Changing a nanobody against a Rhodobacterales protein

The target was a putative transcriptional activator from Rhodobacterales.

Target sequence: MRTMFEIAGRAPIFRHVPPPDLERLLQRSSVRQLDRGACVYLQGEEAHSLFVVLEGWVKTYRMTPCGNEAVVGIFTKSDSFGEEAALGNQNFVAGAEAVSQGIVLQIDAQVLTQALSGDMVLCQSVLAGAMESNRCLVEHVEQLKSHTGGQRIADFLISLCGDKSGNCTVILPYDKVLIAAWLGMKPESLSRAFRRLKAYGVTIQKDHAIIESVERLAHYADEDPAESWSAKNDCKAERCIGSN

Starting nanobody, numbered sequentially along the chain: QVQLQESGGGLVQPGGSLRLSCAASGFTISDAWMSWVRQAPGEGREWVSYIFPKTDSTYYADSVKGRFTIARDNVKNTLYLLMDSLKSDDTAVYYCARSSSDTIILSNFDGIDVWGQGTQVTVSS

All structures and effects on binding were computed rather than measured, and each outcome reflects how a model judged the predicted interface.

The first step made two changes in the binder's CDR3 loop, T to E at position 103 and L to V at position 106, and the variant ranked worse. T103 had rested against target R32, while L106 had packed against target M4, F5 and V31 and formed a backbone hydrogen bond with S29. The variant could not be placed reliably, but the shorter valine may have failed to reach that hydrophobic patch. The starting sequence remained the working design.

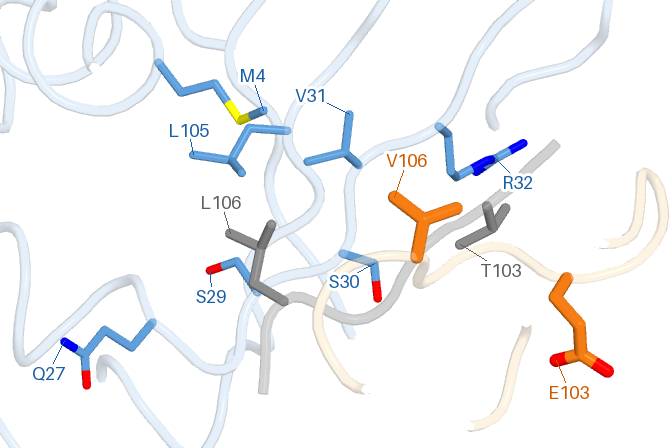
L to V at position 106 and T to E at position 103, overlaid on the earlier pose near target M4, V31 and R32, with old side chains gray, new ones orange and target residues blue. Here and below, any dashes link polar atoms that lie close in one sampled model; a bond that most other predictions lack is treated as absent in the text.

The second step changed D to Q at position 102, T to L at position 103, I to L at position 105 and L to D at position 106. Predicted binding was weaker, with no trustworthy pose. D102 had paired with target Q33 through the backbone, and I105 had only grazed the target. A charge in place of the well-packed L106 was a plausible cause, although it was not tested alone.

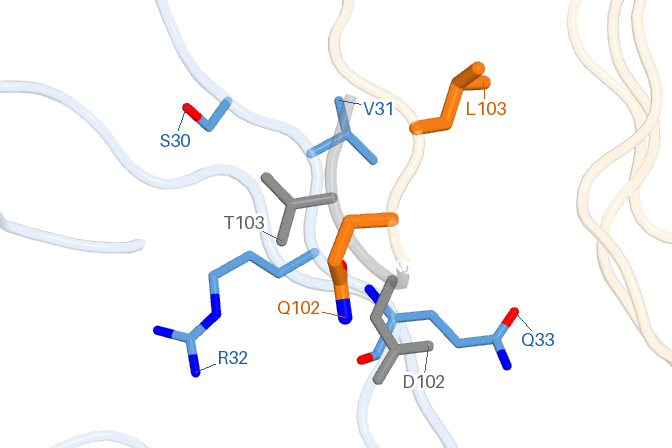
D to Q at position 102 and T to L at position 103, overlaid on the earlier pose beside target S30 to Q33.

Changing F to M at position 52 and D to T at position 102 gave a variant that underperformed in silico. The F52 ring, in CDR2, had lain against target V31 and I103. Flexible methionine might have covered them less well, but the new contacts were too uncertain to tell.

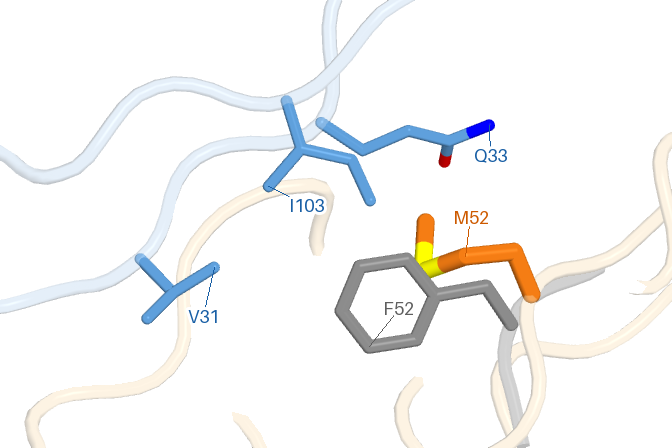
F to M at position 52, with target V31, Q33 and I103.

With D to W at position 102 and L to S at position 106, computed binding went down and the model found no convincing arrangement. Small, polar serine probably could not replace leucine against target M4, F5 and V31, and the bulky tryptophan near target Q33 may have added a cost.

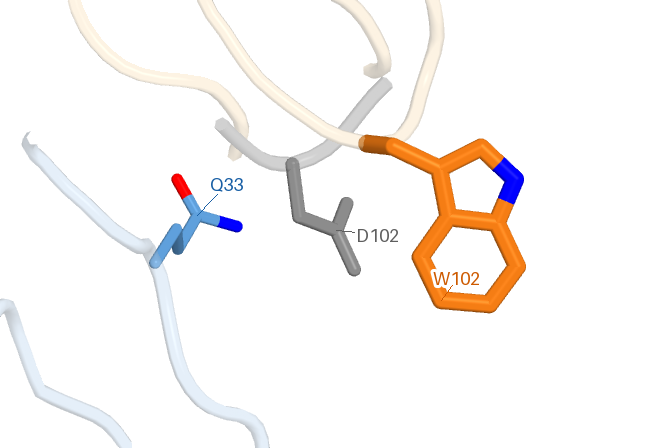
D to W at position 102, overlaid on the earlier pose beside target Q33.

Next came Y to R at position 50 and Y to F at position 59, which together ranked worse. Both CDR2 tyrosines had touched the nonpolar side chain of target M4. One change brought a charge to that surface and the other removed a hydroxyl, but this step yielded no dependable structure and could not separate them.

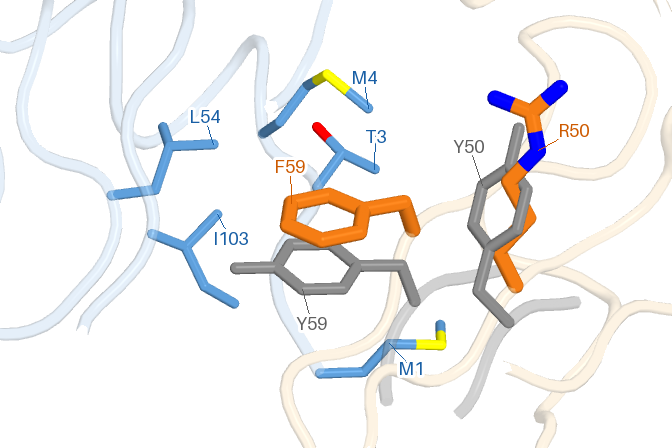
Y to R at position 50 and Y to F at position 59, with target M4, L54 and I103.

A single change, D to S at position 102, ranked about the same and was not kept. Serine preserved the backbone hydrogen bond with target Q33, and binder D62 gained a hydrogen bond to target T3. The negative charge at position 102 therefore seemed dispensable, as might be expected for a main-chain contact.

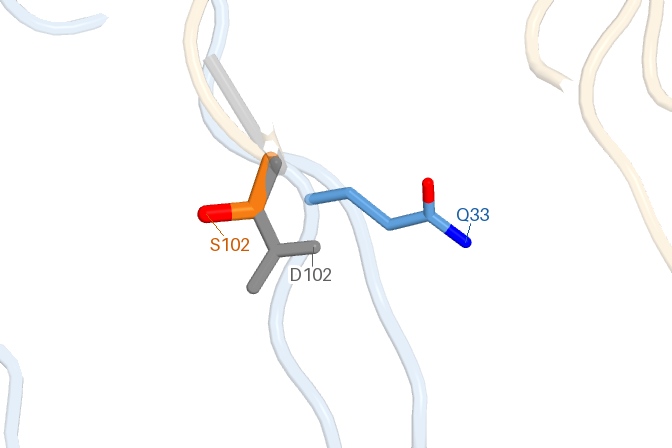
D to S at position 102, beside target Q33.

When T to I at position 103 was paired with L to V at position 106, the modelled interface deteriorated. The former contacts with target R32 and the M4 patch could no longer be assessed, because the binder's placement was uncertain. Every variant lacking L106 had so far lost ground, which suggested that the leucine mattered, though it had never been changed alone.

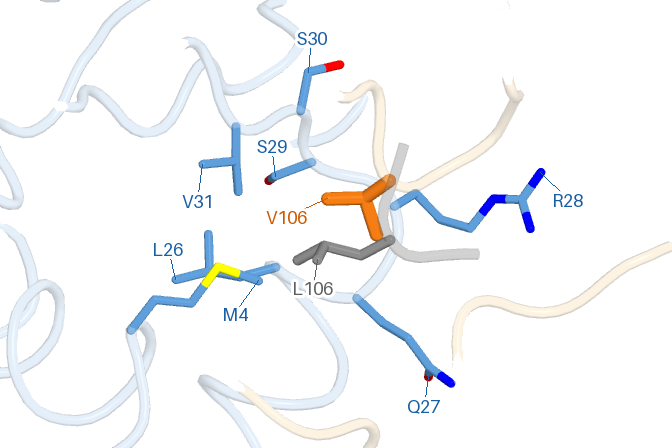
L to V at position 106, with target M4, S29 and V31.

The following step changed F to Y at position 52 and T to A at position 55, and predicted binding was weaker. No reliable complex emerged. The added hydroxyl may have suited the nonpolar target V31 and I103 poorly, or alanine may have given up the contact T55 had made with target Q101.

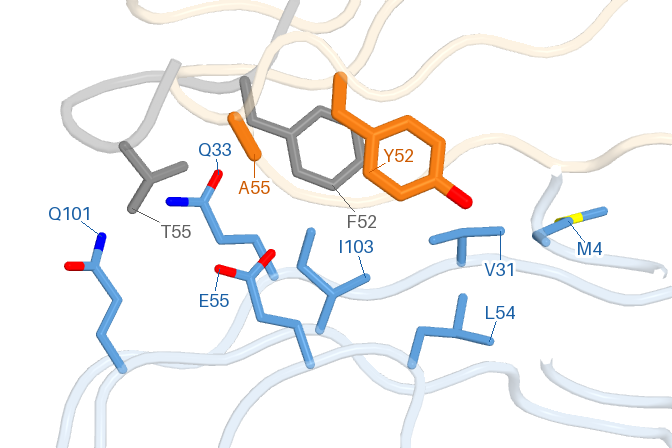
F to Y at position 52 and T to A at position 55, with target V31, Q101 and I103.

A variant with F to I at position 52 and K to L at position 54 underperformed in silico and could not be positioned with confidence. K54 had only brushed target Q101, so losing the flat ring over target V31 and I103 seemed the likelier cause. The working design was still the starting sequence.

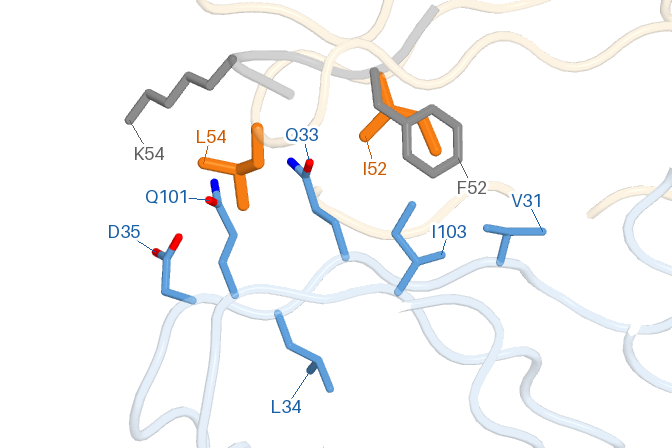
F to I at position 52 and K to L at position 54, with target V31, Q101 and I103.

In CDR3, I to L at position 104 and I to S at position 105 ranked better, and both entered the working design. L104 kept the backbone hydrogen bond with target V31, and S105, like the isoleucine before it, made only glancing contact. Binder K65 and T103 lost their packing against target M1 and R32, respectively, so the contacts did not explain the gain.

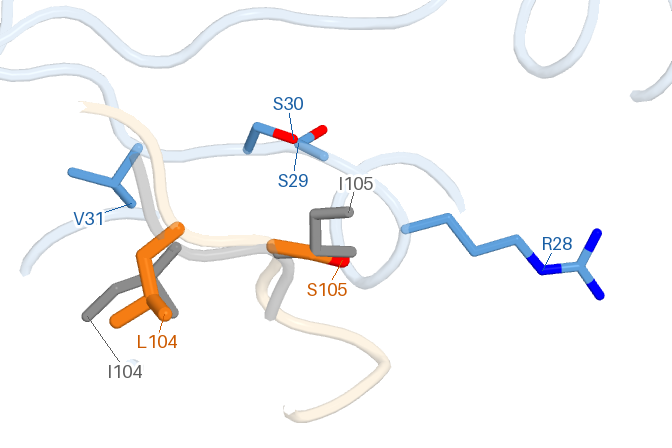
I to L at position 104 and I to S at position 105, beside target R28 to V31.

The next step changed P to A at position 53 and D to N at position 102. Computed binding went up, and both were carried forward. Where proline had packed against target Q33, the A53 backbone now hydrogen bonded to it, perhaps because alanine has the amide hydrogen that proline lacks. N102 kept its backbone pairing and added a hydrogen bond to the main chain of Q33, and binder F52 also came to rest against that residue. Either change could have supplied the benefit.

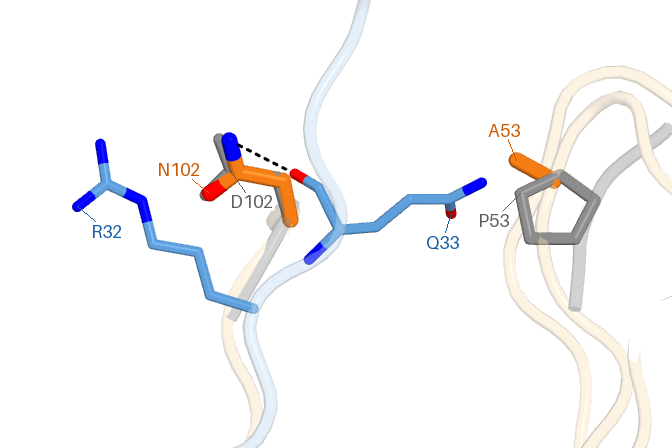
P to A at position 53 and D to N at position 102, with target R32 and Q33.

After W to I at position 33 and L to Y at position 106, predicted binding was far weaker. W33, in CDR1, had covered target V31 and Q33, whereas isoleucine scarcely reached Q33. Y106 retained contact with target M4 and F5 and the backbone bond to S29, but packed against Q27 instead of S29 and V31. New contacts from binder S107 to target Q27 and R28 did not compensate. Both changes withdrew packing from target V31, a likely source of the loss.

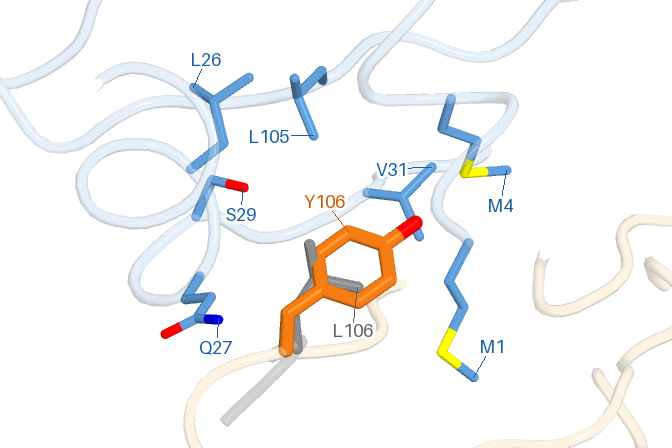
L to Y at position 106, with target M4, Q27, S29 and V31.

Combining F to W at position 52 with Y to K at position 59 ranked far worse and left no credible pose. Tryptophan may have been too large for the site that F52 occupied among target V31, Q33 and I103, while lysine put a charge where a ring had met target M4.

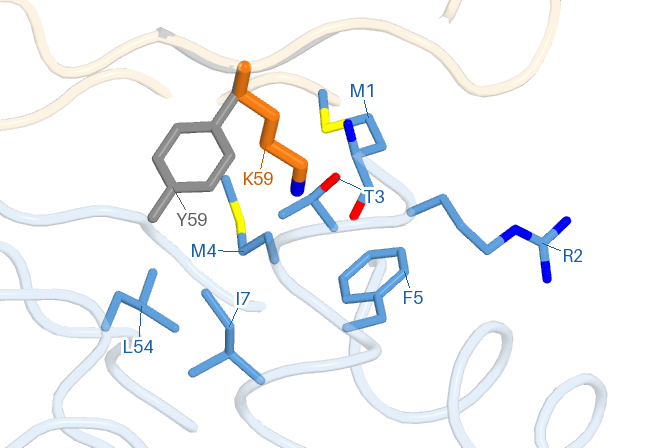
Y to K at position 59, overlaid on the earlier pose near target M4, I7 and L54.

On its own, Y to V at position 50 underperformed in silico. Both residues made only light contact with target M4 in this background. Binder W33 gained contacts with target R32 and Q33, and binder W47 with M4, while F52 lost its packing against Q33. The contacts gave no clear explanation, although the tyrosine may have helped to position neighbouring rings.

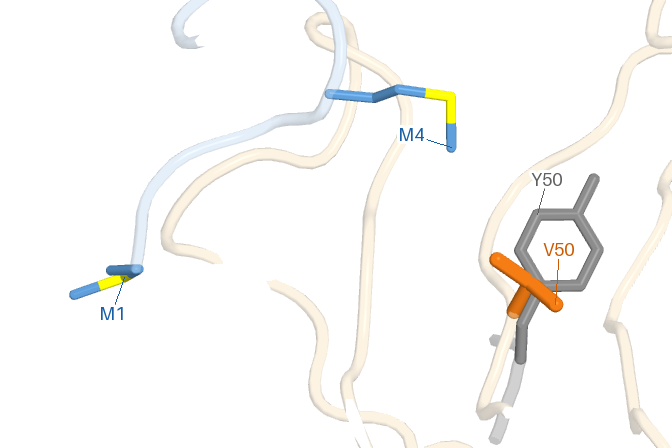
Y to V at position 50, with target M1 and M4.

Y to F at position 59 was then tried alone, and the modelled interface improved. Tyrosine had packed only against target M4, but phenylalanine also reached I7, L54 and I103. Removing the hydroxyl probably let the ring settle into this hydrophobic surface. In the binder framework, D62 gained a hydrogen bond to target T3 and K65 recovered a salt bridge with target E6. F59 joined the working design. Its result pointed to arginine at position 50 as the liability in the fifth step, though the background had since changed.

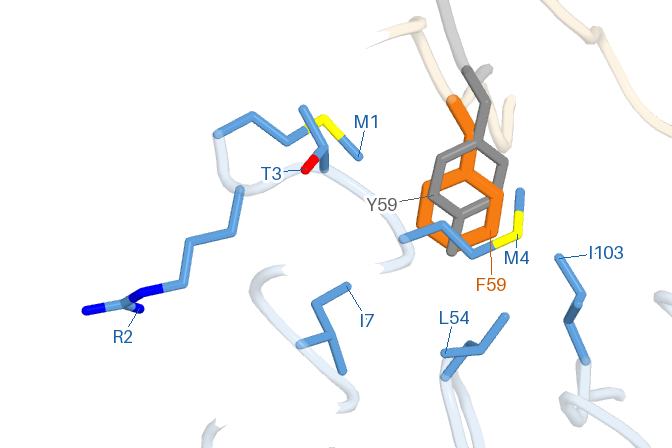
Y to F at position 59, with target M4, I7, L54 and I103.

Another step combined I to V at position 29, S to G at position 30, T to I at position 103 and S to T at position 107. It outperformed the working design in silico and replaced it. Binder positions 29 and 30 had no steady target contact before or after, and position 107 stayed peripheral. The new I103 packed against target S30 and R32, which threonine had only skimmed, and binder W47, Y50 and L106 gained packing against target M4, V31 and Q27, respectively. The larger nonpolar side chain was a plausible contributor, but its effect was not isolated.

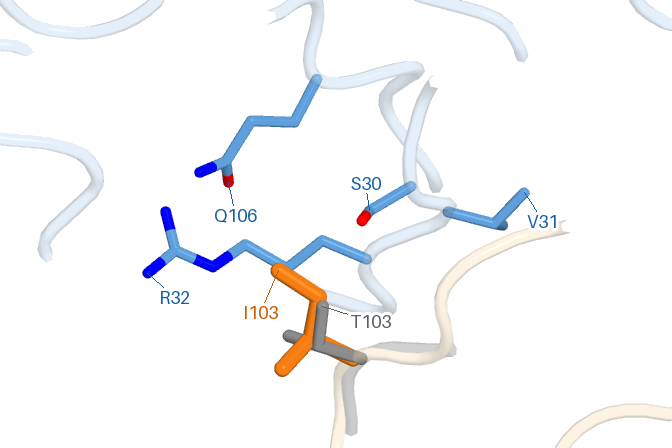
T to I at position 103, with target S30, V31 and R32.

With W to Y at position 33, computed binding went down sharply. Tyrosine lost the packing against target V31 and only grazed Q33, and binder I103 lost its packing against target S30. Added contacts from N102 to target Q33 and from T107 to target R28 did not make up for this. An aromatic ring alone seemed insufficient where the broad indole had been, and W33 was retained.

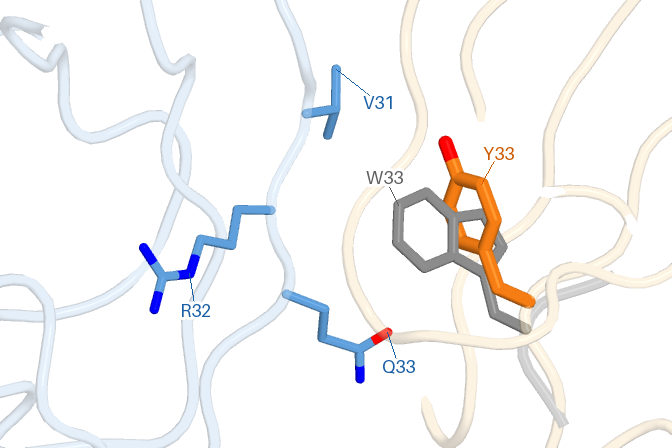
W to Y at position 33, with target V31, R32 and Q33.

The best design came from the sixteenth step. It ranked far better than the start, had a confidently predicted interface, and carried the new residues V29, G30, A53, F59, N102, I103, L104, S105 and T107.

Final sequence: QVQLQESGGGLVQPGGSLRLSCAASGFTVGDAWMSWVRQAPGEGREWVSYIFAKTDSTFYADSVKGRFTIARDNVKNTLYLLMDSLKSDDTAVYYCARSSSNILSLTNFDGIDVWGQGTQVTVSS

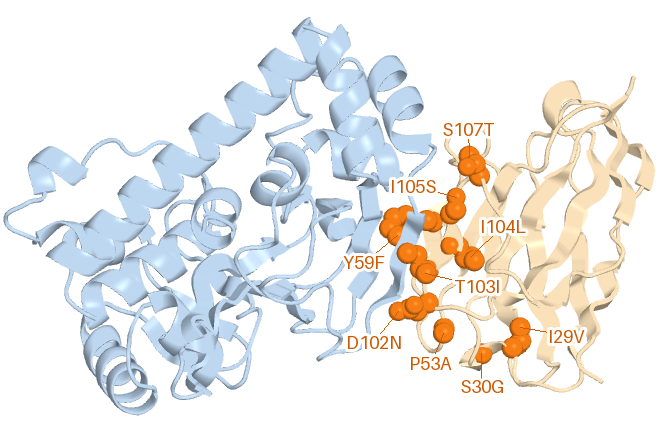
The final complex, with the target pale blue, the binder pale orange and side chains that differ from the start as orange spheres.

Overall, the predictions favored a binder that covered the hydrophobic surface around target M4, V31 and I103 with closely fitting side chains: tryptophan at position 33, phenylalanine at positions 52 and 59, and leucine at position 106, supported by tyrosine at position 50. Single changes backed the choices at 33, 50 and 59, while the evidence for 52 and 106 came only from combinations. The favored designs also paired the backbone at positions 102, 104 and 106 with target Q33, V31 and S29. Alanine at 53 and asparagine at 102 added hydrogen bonds there, and isoleucine at 103 added packing. The changes to avoid, by these predictions, were shrinking W33 or Y50, replacing F52 or L106, and bringing a charge onto the patch around target M4.